# Fitting a nanobody to a bacterial DUF4258 protein

How does a binder grip a surface where charged and greasy groups lie side by side? The site on this bacterial DUF4258 domain-containing protein mixes aspartates and arginines with leucines, valines, prolines and glycines, spread over helices and loops. A nanobody has to cover the nonpolar parts without leaving buried charges short of partners.

Target: MRHKWLPATLAGIRELAAQRKVRFTPKALQALAALDLGLDQEDACGVLLDLAPGDLVKRRVSRKTGEWMYVFEPTVAGTVIYVKMVLRDDCVVISFHDEGGEGDESD

Starting nanobody: QVQLQESGGGLVQPGGSLRLSCAASGSTSSIRSMGWYRQPPGKQREWVATILQSGFKAYADSVKGRFAISRDNAKNTVYLQMNDLKPEDTAVYYCNARLDYGSSWGQGTQVTVSS

This is the structural model for those sequences.
């Protein structure tokens, strides 16, 4: 399904990733390491550069902060990855895990 | 629209090598990533290798150390170098391009590894 806001949002994500203005929460870093795909943080920025509009799952407002949270599920290295982020002056990756990492569906 | 053309398949003895090529044409700016899949006889299509725009490469466990994916951006072409081939590598190999929506697939190229 196409969303009018999505092209601009994806362009913003890609621009931040290209500038390396991406940071990962401690939980997201742990989940990235647990994927066992050999991806470091720079490689994960490459995943953000590769996001397609068809990867979008949803966006929602955080009950804690009032910010938009964006959820994508790209296929990376044959694995569907759950990616959740907020956009500020940088891109803050909150979740980066495979289908087995369900614990951050709330909020 | 993106068209993918594979080449390089064939019949090879165990321990042999082949290099597959996948040339992309059309609206290639819409490609987000490229990779290789294969479908062994009587089985479901399975992932083999992926190359990200960053240059990161990932492989299925069954082919690690034997297969190498690479890209030539000037030619809009992705390669799969397959070394130390085994009978279980017999399959139709498909190139895949992940697009803004959905994927584009090549026609497939047959690789047969037979004694």

Every structure and outcome here is a computational estimate, and none has been measured. Residues are numbered sequentially along each chain, not by an antibody scheme. Each trial is compared with the parent, the best design up to that point.

## The CDR2 loop

What does L to F at position 52 do? It underperforms in silico. The binder's L52 only grazes the target's D43, V47 and D50, while F52 rests against D50. Closer contact brings no benefit here, perhaps because the ring covers a carboxylate without offering a hydrogen bond.

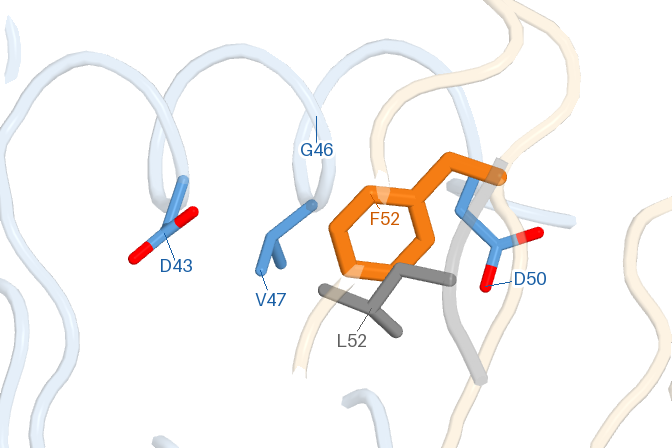
L to F at position 52 near D43, G46, V47 and D50, with the old side chain gray, the new one orange and target residues blue. In every panel, a dashed line is a polar contact in that particular model; a bond that most other predictions lack is treated as absent in the text.

How does F to L at position 56 fare? The modelled interface deteriorates sharply. F56 lies across the target's G38, L39 and D43, whereas L56 finds no lasting contact. In this parent, the broad ring seems to supply packing that the smaller leucine cannot.

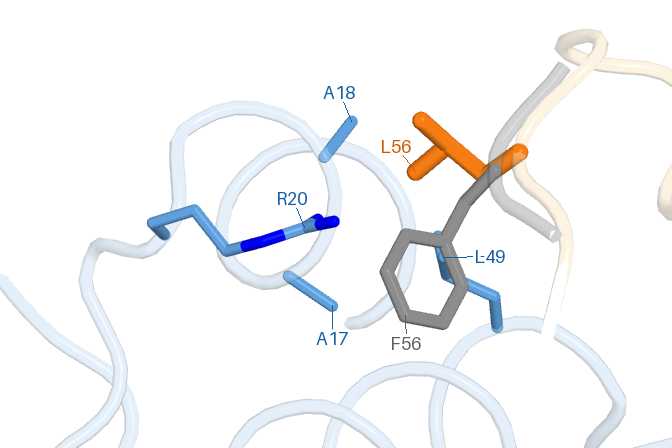
F to L at position 56, with the old binder laid onto the new pose and target A17, A18, R20 and L49 drawn.

What comes of A to L at position 58? It outperforms the parent in silico and is carried forward. A58 touches only the target's A77, while L58 also reaches L37. The longer side chain probably buries more nonpolar surface between these target loops.

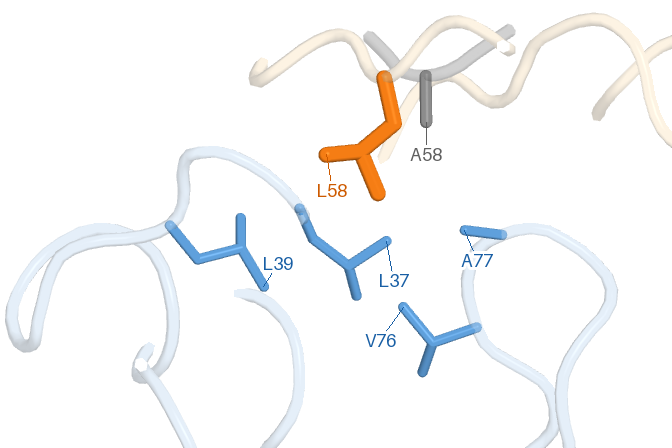
A to L at position 58, beside target L37, L39, V76 and A77.

## CDR3 and CDR2 side chains

What happens with I to stand in for tyrosine, Y to I at position 101? The modelled interface deteriorates badly. Y101, in CDR3, packs against the target's R2, P53 and G54, but I101 merely brushes G54. The binder's F56 also trades target L39 for E42 and G46. A flat ring suits proline and the exposed backbone of glycine, which a short, branched chain probably cannot cover.

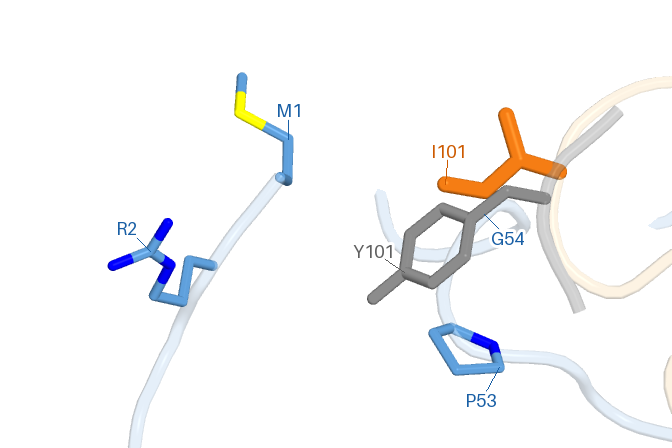
Y to I at position 101, beside target M1, R2, P53 and G54.

And S to A at position 54? The modelled interface holds about level, so the parent stays. S54 skims the target's G46, and A54 skims L49 and D50, while the binder's L52 settles against D50. The serine hydroxyl appears to contribute little at this stage.

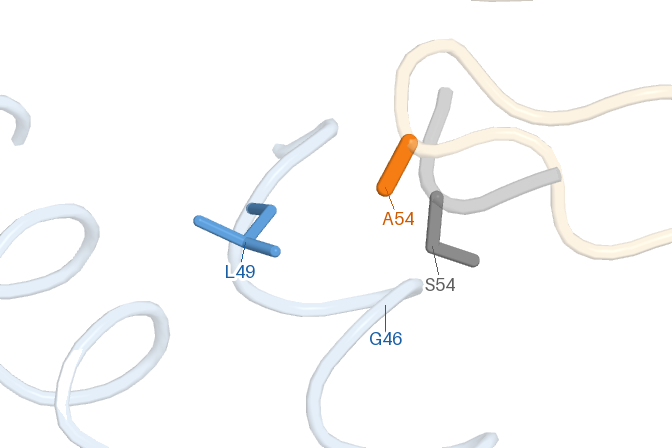
S to A at position 54, beside target G46 and L49.

What does F to L at position 56 do in the present parent? The modelled interface improves, and L56 is kept. It gives up the ring's contact with target L39 but holds on to D43. Elsewhere, the binder's R32 gains a hydrogen bond to the backbone of target L49, and its L52 packs on V47. The only sequence difference from the earlier attempt is L58, which may supply enough nearby packing to make the ring dispensable.

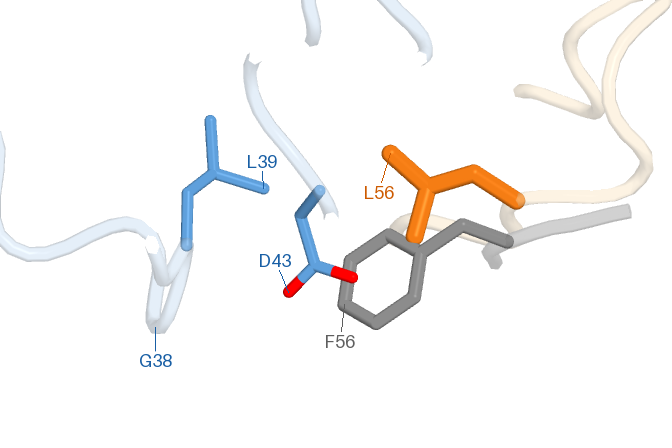
F to L at position 56, beside target G38, L39 and D43.

How do L to Q at position 52 and Y to M at position 101 fare together? The pair underperforms by a wide margin in silico. Q52 lies against target D50 instead of V47, and M101 keeps P53 and G54 but loses R2. Either the lost nonpolar contact or the lost ring could be responsible.

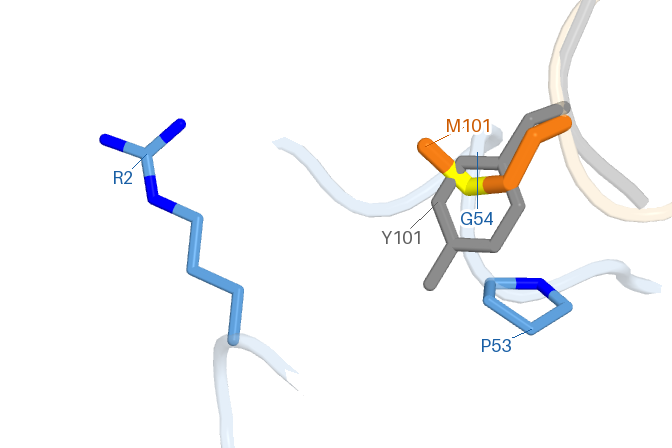
Y to M at position 101, beside target R2, P53 and G54.

## The arginines and position 101

What follows from R to Q at position 32 with R to E at position 98? The modelled interface deteriorates severely, and no reliable pose emerges. In the parent, R32 of CDR1 bonds to the target's L49 backbone and packs on A52, despite the like charge of R14 nearby. R98 of CDR3 bonds to the target's D50 backbone and forms a salt bridge with D55. Glutamate would plausibly be repelled there, though the two replacements cannot be judged separately.

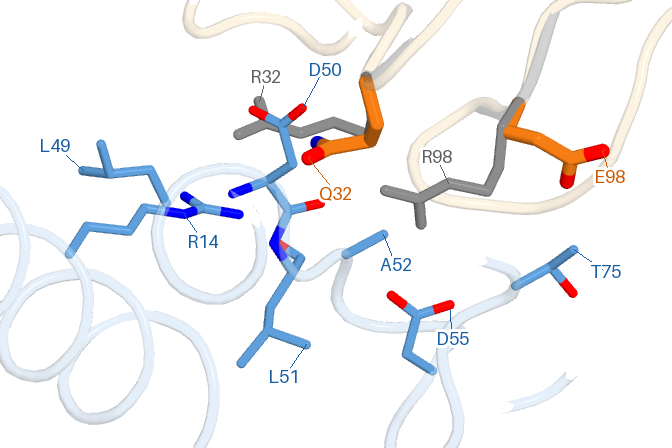
R to Q at position 32 and R to E at position 98, laid onto the parent's pose, with target R14, L49, D50, L51, A52, D55 and T75.

What about Y to N at position 101? It heavily underperforms in silico. N101 keeps none of the tyrosine's contacts with target R2, P53 and G54. Since both small polar asparagine and nonpolar isoleucine fall short, the ring's size and shape probably matter more than polarity.

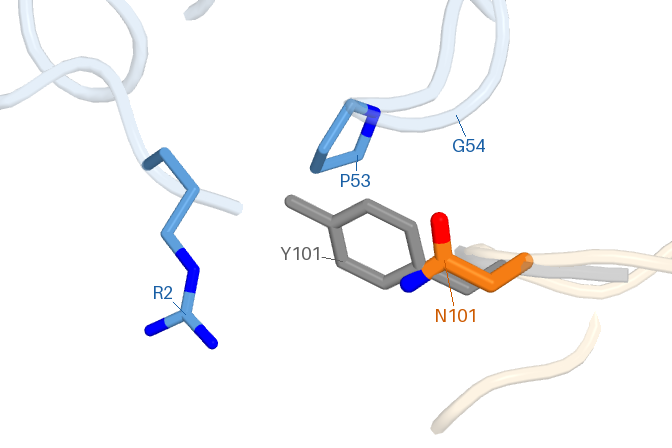
Y to N at position 101, beside target R2, P53 and G54.

## Both loops across the site

What results from L to Y at position 52 with Q to N at position 53? The pair is roughly even with the parent in silico and is not kept. Y52 packs on target D50 in place of V47. Position 53 retains its hydrogen bond to D50, which comes from the binder's backbone and so needs no particular side chain.

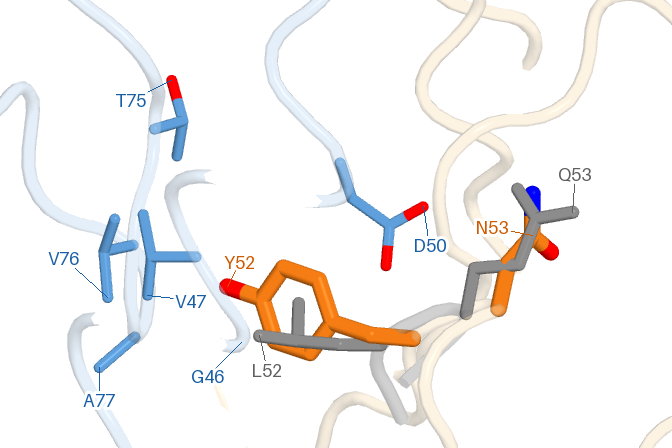
L to Y at position 52 and Q to N at position 53, with target G46, V47, D50, T75, V76 and A77.

How about L to I at position 56 with Y to L at position 101? The modelled interface deteriorates greatly. I56 still packs on target D43, but L101 loses R2 and hardly reaches P53 and G54. That makes position 101 the likelier cause, though the trial does not isolate it.

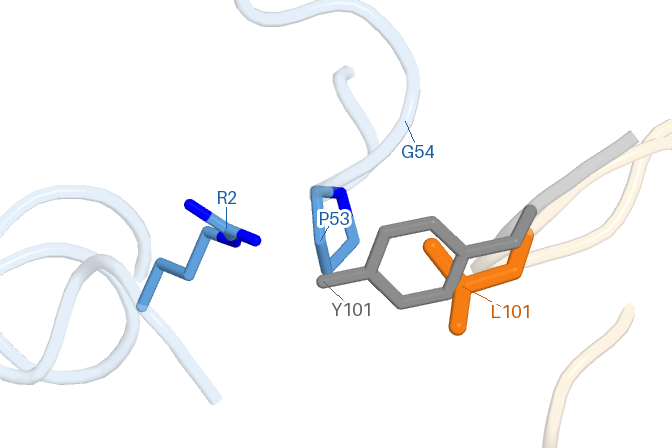
Y to L at position 101, beside target R2, P53 and G54.

Where do L to I at position 58 and Y to G at position 101 lead? They underperform drastically in silico, leaving no trustworthy pose. The parent's L58 now packs on target L39, and isoleucine changes its branching, while glycine removes the side chain covering R2, P53 and G54. Losing tyrosine might suffice, so little can be concluded about I58.

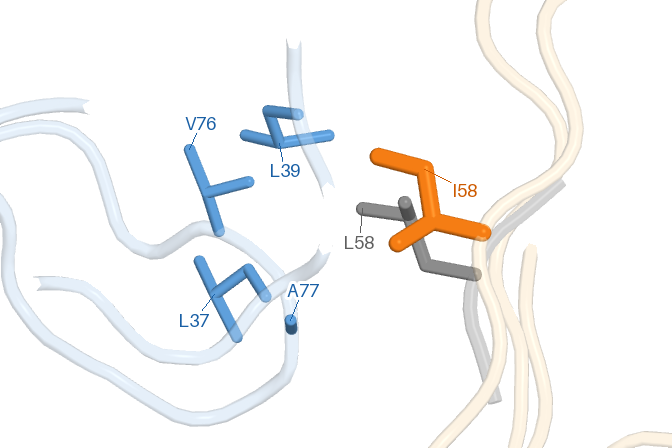
L to I at position 58, beside target L37, L39, V76 and A77.

What do L to S at position 52 and Y to P at position 101 bring? The modelled interface deteriorates steeply. S52 exchanges packing on target V47 for a hydrogen bond to D50, and P101 makes no stable contact. The pose shifts: the binder's R32 leaves target R14 and L49, and its framework W47 leaves G78. The new bond evidently cannot offset these losses.

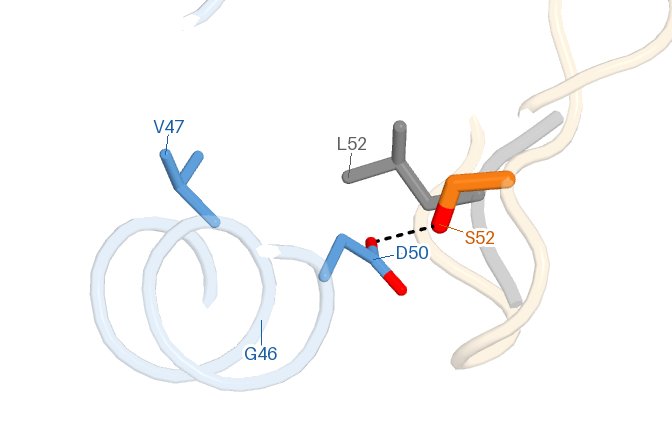
L to S at position 52, beside target G46, V47 and D50.

What is the effect of L to F at position 52 with Q to M at position 53? Together they outperform the parent in silico, and both are kept. F52 leaves target V47 for D50 and V76, while the backbone of M53 maintains the bond to D50. The binder's R32 loses its bond to target L49, but S54 now hydrogen-bonds to D50 and the G46 backbone. Compared with the earlier F52 trial, the ring gains a nonpolar neighbour and the carboxylate a polar partner, which may explain the difference. Neither replacement can take the credit alone.

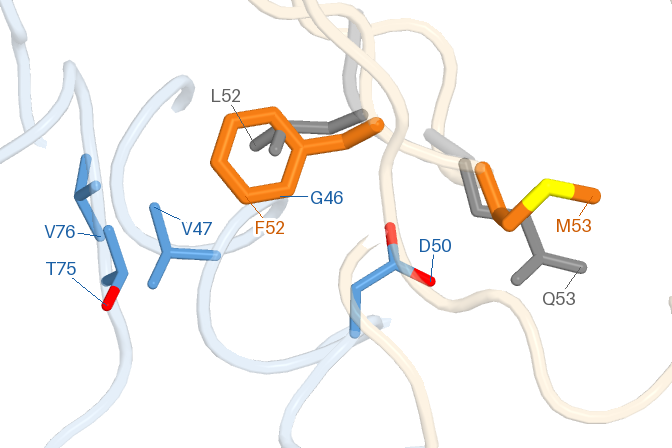
L to F at position 52 and Q to M at position 53, with target G46, V47, D50, T75 and V76.

## Along CDR3

What does D to T at position 100 change? The modelled interface deteriorates markedly, with no dependable pose. D100 packs on target P53 and makes a backbone-to-backbone hydrogen bond with G54. Threonine could in principle do both, so the contacts do not explain this result. Its branching may alter the loop's shape.

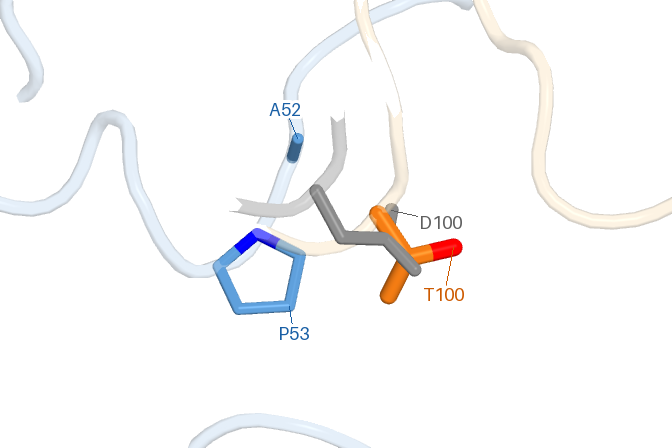
D to T at position 100, beside target A52 and P53.

And S to E at position 103? The modelled interface is essentially unchanged, and the parent stays. Neither side chain makes sustained contact with the target, so the added charge probably faces solvent.

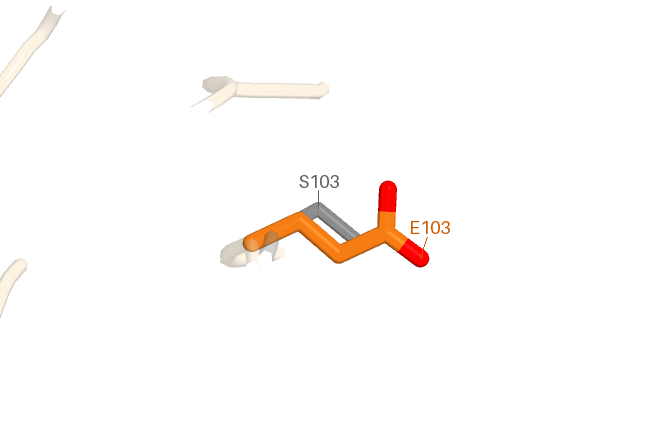
S to E at position 103, with no target residue close enough to be drawn.

## What the target asks of a binder

The best design carries F52, M53, L56 and L58. It far outperforms the starting nanobody in silico, and its interface is predicted with confidence.

Final nanobody: QVQLQESGGGLVQPGGSLRLSCAASGSTSSIRSMGWYRQPPGKQREWVATIFMSGLKLYADSVKGRFAISRDNAKNTVYLQMNDLKPEDTAVYYCNARLDYGSSWGQGTQVTVSS

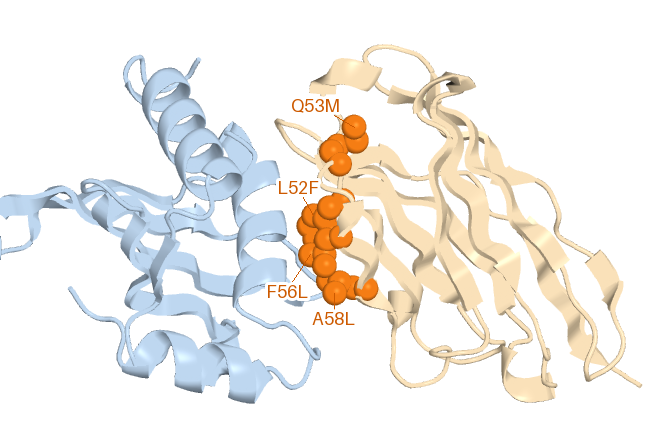
The final complex, with the target pale blue, the binder pale orange and side chains that differ from the start as orange spheres.

In CDR3, the predictions favor keeping Y101 over the target's P53 and G54, with D100 beside it. They also favor retaining R32 and R98, tested only together, with R98 paired to target D55.

In CDR2, they favor leucine at position 58 against target L39 and, once that is present, leucine at 56 against D43. F52 is favored in the company of M53, where the ring reaches target V76 and the binder's S54 hydrogen-bonds to D50. Framework Y37 and W47 complete the contact at the target's A77–G78 loop.

The predictions argue against nonaromatic residues at position 101 (no other ring is tested), threonine at 100, and jointly neutralizing R32 and reversing the charge of R98. They also warn against judging a CDR2 replacement in isolation, since its modelled effect can reverse when its neighbours change.